The starting design was a 121-residue nanobody (VHH) sitting on a mostly helical face of an Acinetobacter protein, the lysozyme inhibitor LprI N-terminal domain-containing protein. All structures and binding effects here are computed predictions, not experimental measurements.

Target: MLFLSISHAGNINNFRENYVNLSDAYFKSLDDQIQFEYGLKGKEKSNLEQLEAKQKECLVEKSKMNLHQLIIDRYSAYQRYMQDTDEIIQTKNEFKLNQNTAQEHYLALKNELKKTQFSC

Starting nanobody: QVQLVESGGGVVQPGRSLRLSCAASGFTISYGYMGWYRQAPGKQRELVASISTGDGSTNYADSVKGRFTISRDNSKNTMYLQMNSLKPEDTAVYYCAKRLYDPYREAEYYWGQGTQVTVSS

Structure prediction before any mutation:
Amino acid sequence: MLFLSISHAGNINNFRENYVNLSDAYFKSLDDQIQFEYGLKGKEKSNLEQLEAKQKECLVEKSKMNLHQLIIDRYSAYQRYMQDTDEIIQTKNEFKLNQNTAQEHYLALKNELKKTQFSC
Amino acid sequence: QVQLVESGGGVVQPGRSLRLSCAASGFTISYGYMGWYRQAPGKQRELVASISTGDGSTNYADSVKGRFTISRDNSKNTMYLQMNSLKPEDTAVYYCAKRLYDPYREAEYYWGQGTQVTVSS
């Protein structure tokens, strides 16, 4: 009984820490895209800049997949956290559908980049 | 509904300071990944500063490091940008934004309407 209570409480705190870390990584990857595009000043990308842009996109998809997987694997904890923070709750099926898309995009980009200096 | 209202912009001389405020409603600011962004005429939007969920760690664009400070006051549900040693290059519309993850959309930002900062002699 005590072990179950400790495990459950640790499990919920572990979810919150992981969610914050993974969502922060995702949002940072989006800010990195913004800063990359700002540095280009609206000019056409060189071949190397095109690969770098794809690397930024790859890191966005990677971080998105990691966040989706946590939410799918720990959906009950996700629901509680969203309720506790007064955020909109999305369904598990919505995450599963979008995880398939994100994984497909990530694998394509990873494959394209794996022999370049912009691997992800 | 998430709403963000910026204030504190104005016209100042180089070297002066301004403090921008972003009053938030519809969510608790301490749980949000938030930031300040700016856009000058004819330029793309730039990240200025961000503050992370939870621990409140901060990140700054190189152009503002050491001069600008992002912070939040959870009791007032308000985020701030303290801008010191202002330069003409800092002239822009400044926006606060909250990031929201939405599985059906790419990165979602809830944007305020912006506040103008003009640094000129």
């Amino acid at each position: 009984m005590l072990f179950l209570s400790i495990s459950h409480a640790g499990n919920i705190n572990n979810f919150r820490e992981n969610y914050v870390n993974l969502s922060d990584a995702y949002f940072k990857s989006l800010d990195d895209q913004i800063q990359f595009e700002y540095g280009l000043k609206g000019k056409e990308k060189s071949n190397l800049e095109q690969l770098e842009a794809k690397q930024k996109e790859c890191l966005v998809e990677k971080s998105k997949m990691n966040l989706h997987q946590l939410i799918i694997d720990r959906y009950s904890a996700y629901q509680r956290y969203m309720q506790d923070t007064d955020e909109i709750i999305q369904t598990k099926n919505e995450f599963k559908l979008n995880q398939n898309t994100a994984q497909e995009h990530y694998l394509a980009l990873k494959n394209e980049l794996k022999k370049t200096q912009f691997s992800c | 509904q998430v709403q963000l209202v910026e204030s504190g912009g104005g016209v100042v001389q180089p070297g002066r300071s301004l403090r921008l405020s972003c009053a938030a409603s519809g969510f608790t600011i301490s749980y949000g990944y938030m930031g300040w962004y700016r856009q000058a005429p004819g330029k793309q939007r730039e990240l200025v500063a961000s503050i992370s969920t939870g621990d409140g760690s901060t990140n700054y664009a190189d152009s503002v490091k050491g001069r600008f400070t992002i912070s939040r006051d959870n009791s007032k549900n308000t985020m701030y940008l303290q801008m010191n040693s202002l330069k003409p290059e800092d002239t822009a519309v400044y926006y606060c934004a909250k990031r929201l993850y939405d599985p059906y959309r790419e990165a979602e930002y809830y944007w305020g309407q912006g506040t103008q900062v003009t640094v000129s002699s």

Numbering runs sequentially along each chain rather than following an antibody scheme. In the binder's CDR3, Tyr101 lay among target Tyr26, Phe27, Lys64, Leu67, His68 and Phe95, while Lys98 and Arg99 formed salt bridges with target Glu87 and Asp31, respectively. CDR1 Tyr33 hydrogen-bonded to the same Asp31, the CDR2 backbone met target Asp24, and framework Glu46 and Leu47 rested against the stretch from target Asp31 to Tyr38.

## Mutant 1: Leu100Val

The Leu100Val mutant's predicted affinity for the target was maintained. Both leucine and valine at this CDR3 position only grazed target Phe27 and Glu87, so shortening the side chain probably had little to disturb. The parent sequence, meaning the best design so far, stayed as it was.

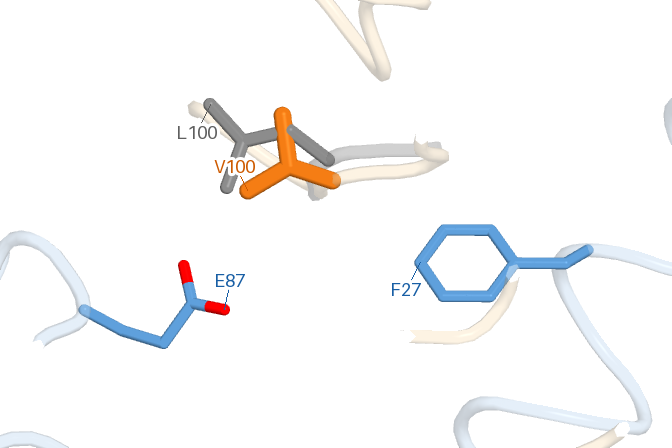
Leu100Val, with the old side chain in gray, the new one in orange, and target Phe27 and Glu87 in blue. Only one of the repeated predictions is pictured each time, with dashes for its possible hydrogen bonds; some don't hold up in repeat predictions, and the text doesn't count them.

## Mutant 2: Gly32Tyr/Pro103Val/Tyr104Phe

Gly32Tyr/Pro103Val/Tyr104Phe was a predicted improvement on the parent sequence. In CDR1, Gly32 had made no stable contact, whereas tyrosine lay against target Glu87 and hydrogen-bonded to it. In CDR3, Val103 kept proline's packing with target Gln90, Phe95 and Asn98, but its backbone hydrogen bond moved from Asn98 to Gln90. Phe104 stayed on target Glu94.

Elsewhere, binder Glu106 gained a salt bridge to target Lys64, and binder Tyr101 lost contact with target Phe27. No single swap could be credited, and all three were carried forward.

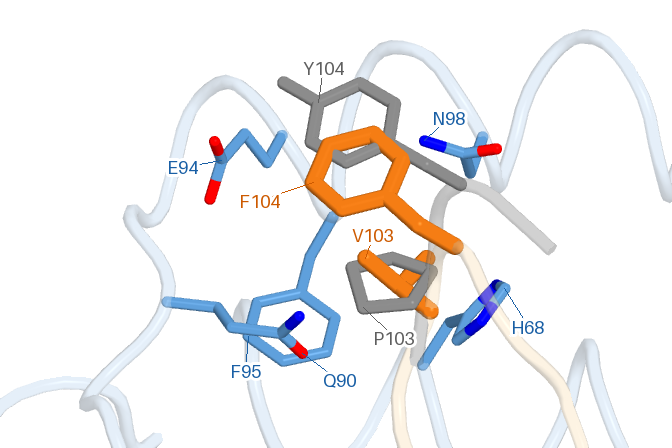
Pro103Val and Tyr104Phe beside target His68, Gln90, Glu94, Phe95 and Asn98.

## Mutant 3: Tyr101Phe

Given Tyr101Phe, the binder was expected to bind the target worse. The ring stayed among target Tyr26, Leu67, His68 and Phe95, but without the hydroxyl it made no hydrogen bond to His68. Binder Asp102 and Val103 also lost their hydrogen bonds to target Gln90. The hydroxyl may therefore have helped position this stretch of CDR3, and tyrosine was retained.

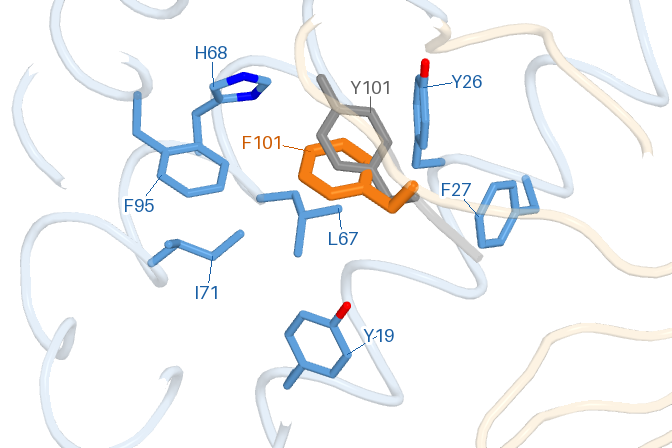
Tyr101Phe among target Tyr26, Leu67, His68, Ile71 and Phe95.

## Mutant 4: Thr53Leu

The computed effect of Thr53Leu, judged against the parent sequence, was a reduction in binding. In CDR2, threonine had touched target Val20 and hydrogen-bonded to target Asp24 through both backbone and side chain. Leucine kept everything except the side-chain bond. Either the missing hydroxyl or the added bulk could have been responsible, and the swap was dropped.

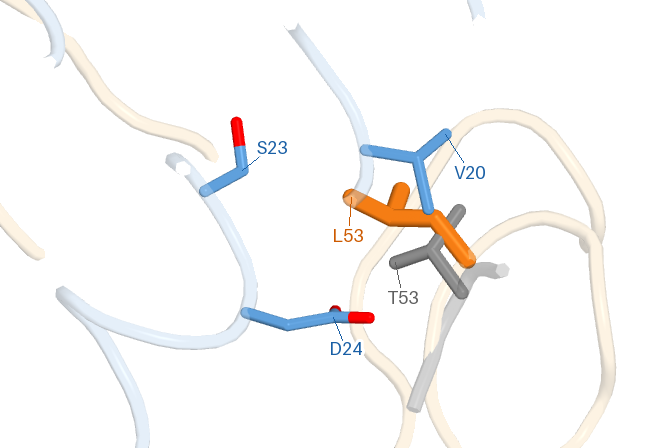
Thr53Leu next to target Val20, Ser23 and Asp24.

## Mutant 5: Tyr101Trp

Set against the parent sequence, Tyr101Trp was far inferior in predicted binding. The indole reached much the same hydrophobic patch but made no hydrogen bond to target His68. Binder Val103 lost its hold on target Gln90 and Phe95, and the salt bridge from binder Glu106 to target Lys64 disappeared. The larger ring seemingly unsettled CDR3, and new contacts elsewhere did not compensate.

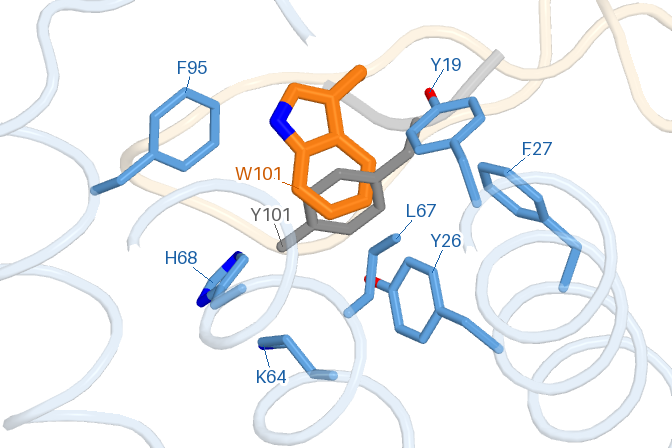
Tyr101Trp among target Tyr26, Phe27, Lys64, Leu67, His68 and Phe95.

## Mutant 6: Tyr101Arg

Modeling suggested that Tyr101Arg greatly loosened binding relative to the parent sequence. The mutant could not be placed reliably on the target, so its contacts were unknown. A flexible, charged side chain was plausibly a poor substitute for a ring surrounded by target Tyr26, Leu67 and Phe95.

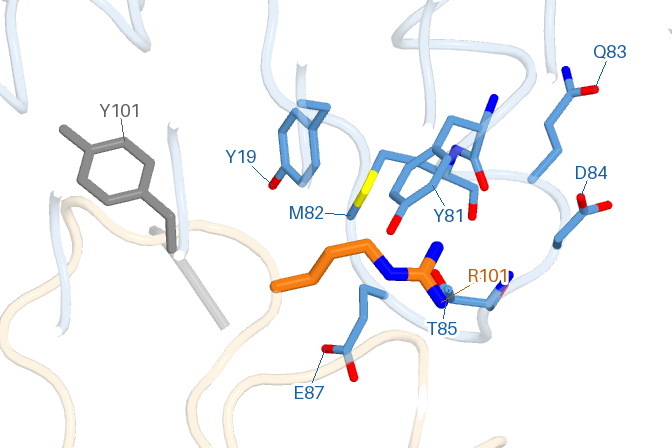
Tyr101Arg laid onto the earlier design's pose, with target Tyr19, Tyr81, Met82, Asp84 and Glu87.

## Mutant 7: Tyr101Thr

The Tyr101Thr mutant's predicted affinity decreased sharply, again without a trustworthy binding orientation. Threonine has a hydroxyl, but it was probably too short to replace either the ring's packing or the bond to target His68. Tyr101 remained in the parent sequence.

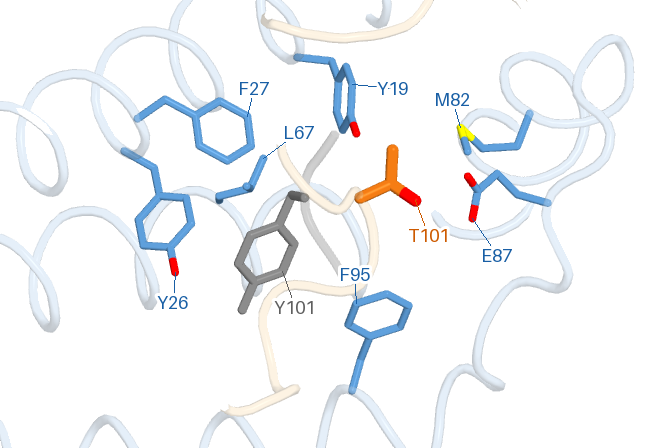
Tyr101Thr with target Tyr19, Tyr26, Phe27, Leu67 and Phe95.

## Mutant 8: Asn59Leu

Asn59Leu was a computed improvement on the parent sequence. This CDR2 asparagine had only brushed target Asp31 and Gln35, whereas leucine packed against Asp31. Even an acidic residue offers carbon atoms to lean on, and closer packing there probably explained the gain. Leu59 was carried forward.

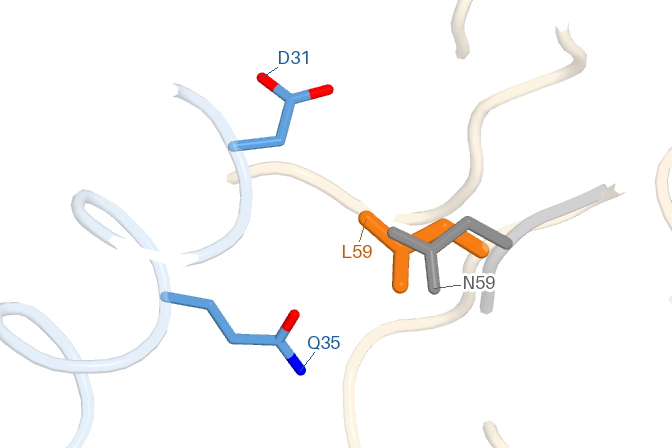
Asn59Leu beside target Asp31 and Gln35.

## Mutant 9: Gly54Ala

With Gly54Ala, the binder was predicted to bind about as well as before. The backbone hydrogen bond from this CDR2 position to target Asp24 survived, suggesting room for a methyl group. Among other shifts, binder Ser50 replaced Tyr33 as a hydrogen-bond partner of target Asp31. The parent sequence kept glycine.

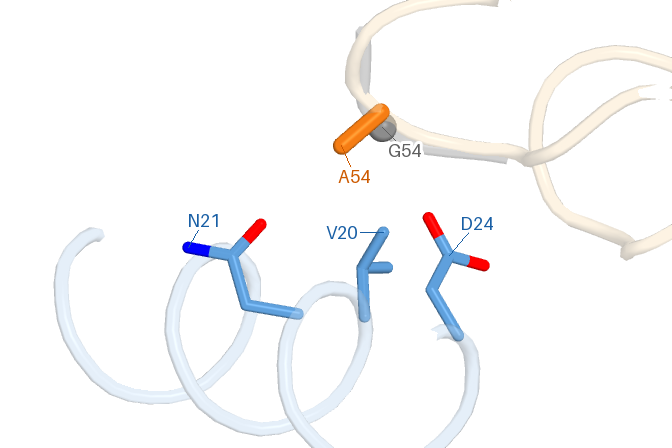
Gly54Ala near target Val20, Asn21 and Asp24.

## Mutant 10: Tyr32Met/Gly54Asp/Arg99Asp

The predicted effect of Tyr32Met/Gly54Asp/Arg99Asp was a large reduction in binding, and no dependable complex emerged. In the parent sequence, these positions had met target Glu87, Asp24 and Asp31, respectively. Methionine lacked tyrosine's hydroxyl, and the new aspartates would have faced acidic residues, with Asp99 giving up a salt bridge. Charge repulsion was a reasonable suspect, though the swaps were not separated. None was kept.

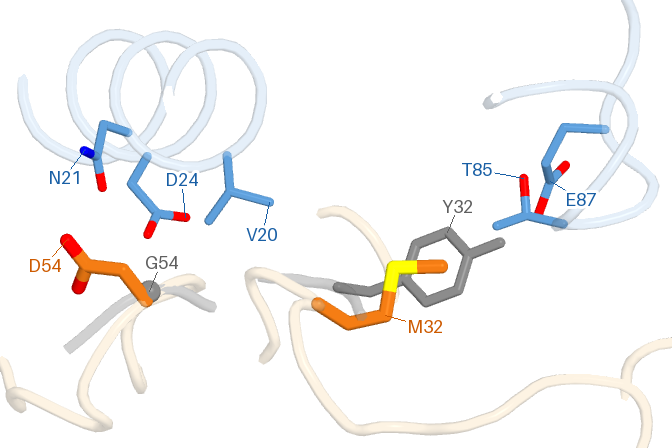
Gly54Asp and Tyr32Met laid onto the earlier design's pose, with target Val20, Asp24, Thr85 and Glu87.

## Mutant 11: Tyr32Asn/Tyr33Ala/Leu59Asn

Compared with the parent sequence, Tyr32Asn/Tyr33Ala/Leu59Asn showed far inferior modeled binding. Asn32 no longer held target Glu87. Tyr33 had covered target Asp24, Phe27 and Lys28 and hydrogen-bonded to Asp31, but alanine hardly reached the surface, and Asn59 gave up leucine's packing.

The binder also shifted, and its Ser52 and Thr53 lost contacts with target Asp24. Together, the replaced side chains appeared to help seat the nanobody, and all three stayed in the parent sequence.

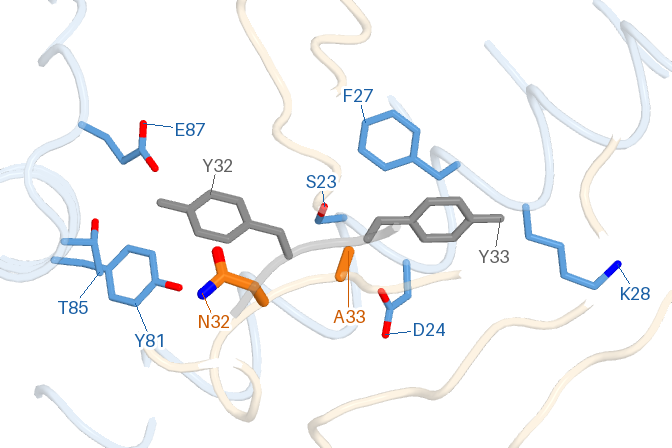
Tyr33Ala and Tyr32Asn with target Ser23, Asp24, Phe27, Lys28 and Glu87.

## Mutant 12: Tyr33Lys/Arg99Met/Glu106Trp

The model suggested that Tyr33Lys/Arg99Met/Glu106Trp loosened binding severely, and it gave no reliable placement. The swaps removed the Tyr33 ring along with the charges that had paired with target Asp31 and Lys64. Lost packing and lost charge complementarity could both have contributed, in unknown shares. The parent sequence was unchanged.

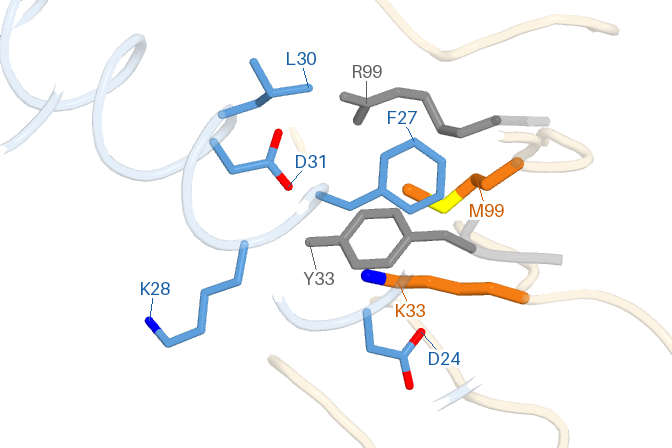
Tyr33Lys and Arg99Met with target Asp24, Phe27, Lys28, Leu30 and Asp31.

## Mutant 13: Tyr109Asn

The Tyr109Asn mutant's computed affinity was essentially maintained. This CDR3 tyrosine had only skimmed target Ile34, and asparagine made no lasting contact. The salt bridge from binder Glu106 to target Lys64 also vanished, hinting that it was dispensable, while binder Ser50 again took over from Tyr33 in bonding to target Asp31. The swap was not adopted.

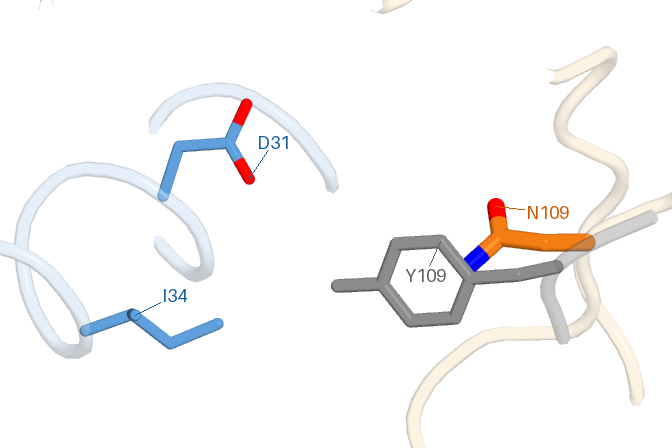
Tyr109Asn near target Asp31 and Ile34.

## Mutant 14: Thr53Ile

Thr53Ile was a predicted regression from the parent sequence and was set aside. Isoleucine lay against target Val20 and Asp24 and kept the backbone hydrogen bond, but lost threonine's side-chain bond. The backbone of binder Tyr60 also let go of target Gln35. As with leucine, a larger hydrophobic group seemed a poor fit here.

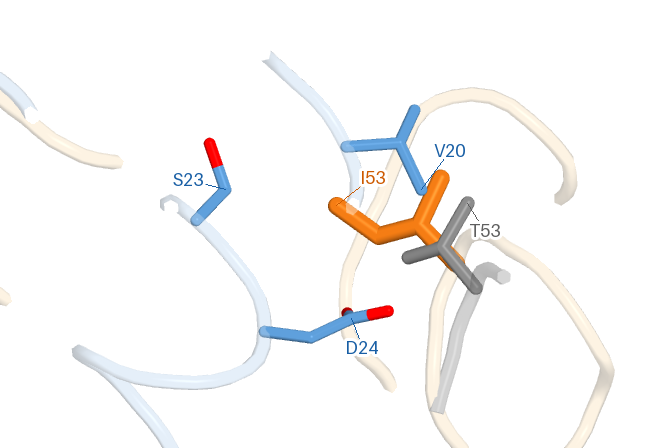
Thr53Ile next to target Val20, Ser23 and Asp24.

## Mutant 15: Phe104Ile

Given Phe104Ile, the binder was expected to bind much as the parent sequence did. Phenylalanine had rested on target Glu94, whereas isoleucine made only glancing contact with target Gln90, Glu94 and Asn98. Binder Val103 picked up packing on Glu94, perhaps offsetting the loss. Phe104 stayed, although its ring appeared optional.

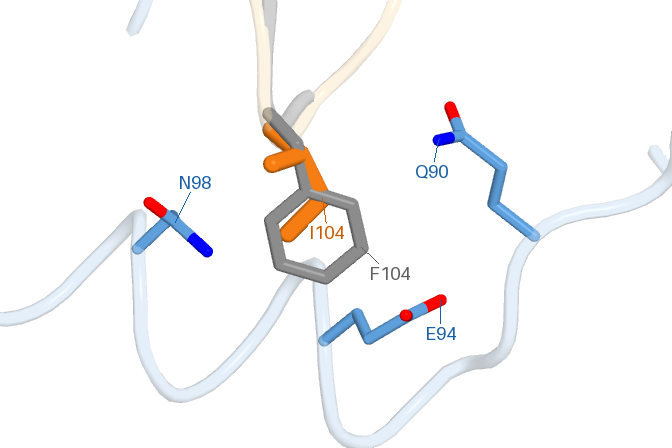
Phe104Ile beside target Gln90, Glu94 and Asn98.

## Mutant 16: Thr53Gly

Judged against the parent sequence, the predicted effect of Thr53Gly was an improvement in binding. Glycine gave up the contact with target Val20 and the side-chain hydrogen bond to target Asp24, keeping only the backbone bond. Elsewhere, binder Tyr31 gained packing on target Arg16, and binder Val103 left target His68.

Glycine, leucine and isoleucine all lack the hydroxyl, so its loss alone could not explain their different outcomes. More likely, a small, flexible residue let CDR2 settle against the helix in a way that bulky ones hindered. Gly53 was carried forward.

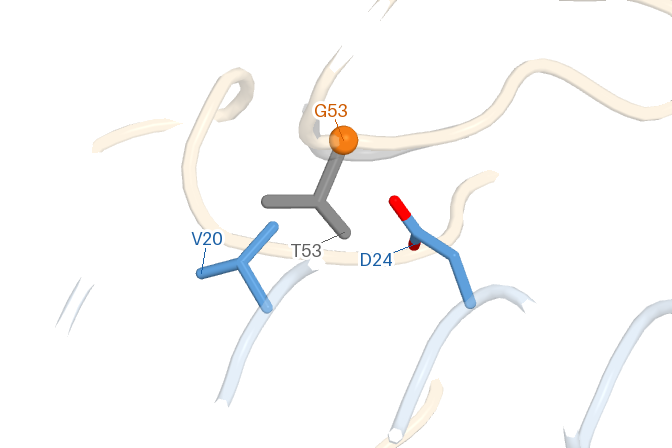
Thr53Gly next to target Val20 and Asp24.

## Mutant 17: Asp102Asn

Set against the parent sequence, Asp102Asn was practically indistinguishable in predicted binding. Both residues hydrogen-bonded from CDR3 to target Gln90, so that contact apparently needed no charge. Other contacts came and went without net effect, including loss of the salt bridge from binder Lys98 to target Glu87. Asp102 was retained.

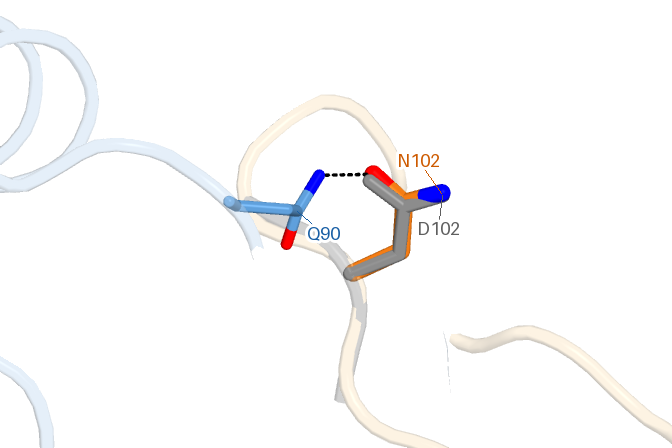
Asp102Asn beside target Gln90.

## The best design and what the predictions favor

The best design overall was mutant 16, which carried Gly32Tyr/Thr53Gly/Asn59Leu/Pro103Val/Tyr104Phe. It was predicted to bind far better than the start, with a confidently modeled interface.

Final nanobody: QVQLVESGGGVVQPGRSLRLSCAASGFTISYYYMGWYRQAPGKQRELVASISGGDGSTLYADSVKGRFTISRDNSKNTMYLQMNSLKPEDTAVYYCAKRLYDVFREAEYYWGQGTQVTVSS

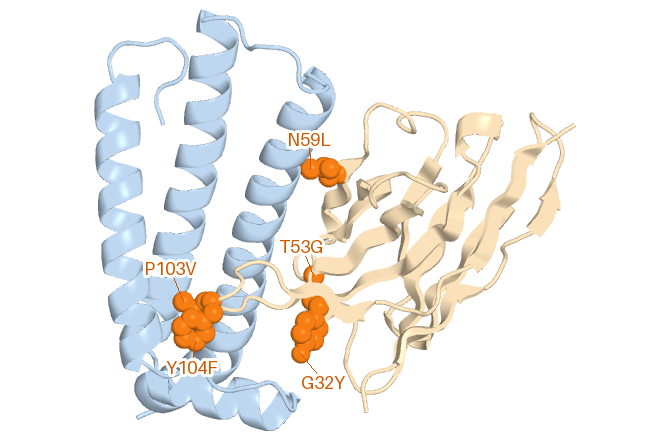
The whole final complex, with the target in pale blue, the binder in pale orange and the side chains that differ from the start as orange spheres.

The predictions favor tyrosine at binder position 101, where its ring fits among target Tyr26, Leu67 and Phe95 and its hydroxyl reaches His68. They also favor matching the target's acidic residues with hydrogen-bond donors, positive charge and close packing: binder Tyr33, Arg99 and Leu59 around target Asp31, and binder Tyr32 at target Glu87. The cases for Tyr32, Tyr33 and Arg99, like that for Val103 against target Phe95, rest on combined swaps and are less certain.

Opposite target Asp24, the preference is for small CDR2 residues that bond through the backbone, with glycine at 53 and glycine or alanine at 54. Binder positions 100, 102, 104 and 109 each tolerated the single swap tested.

The predictions argue against replacing Tyr101, even with another aromatic residue, and against bulky hydrophobic side chains at 53. They also disfavor combinations that strip out the CDR1 tyrosines at 32 and 33 or point new carboxylates toward target Asp24 and Asp31.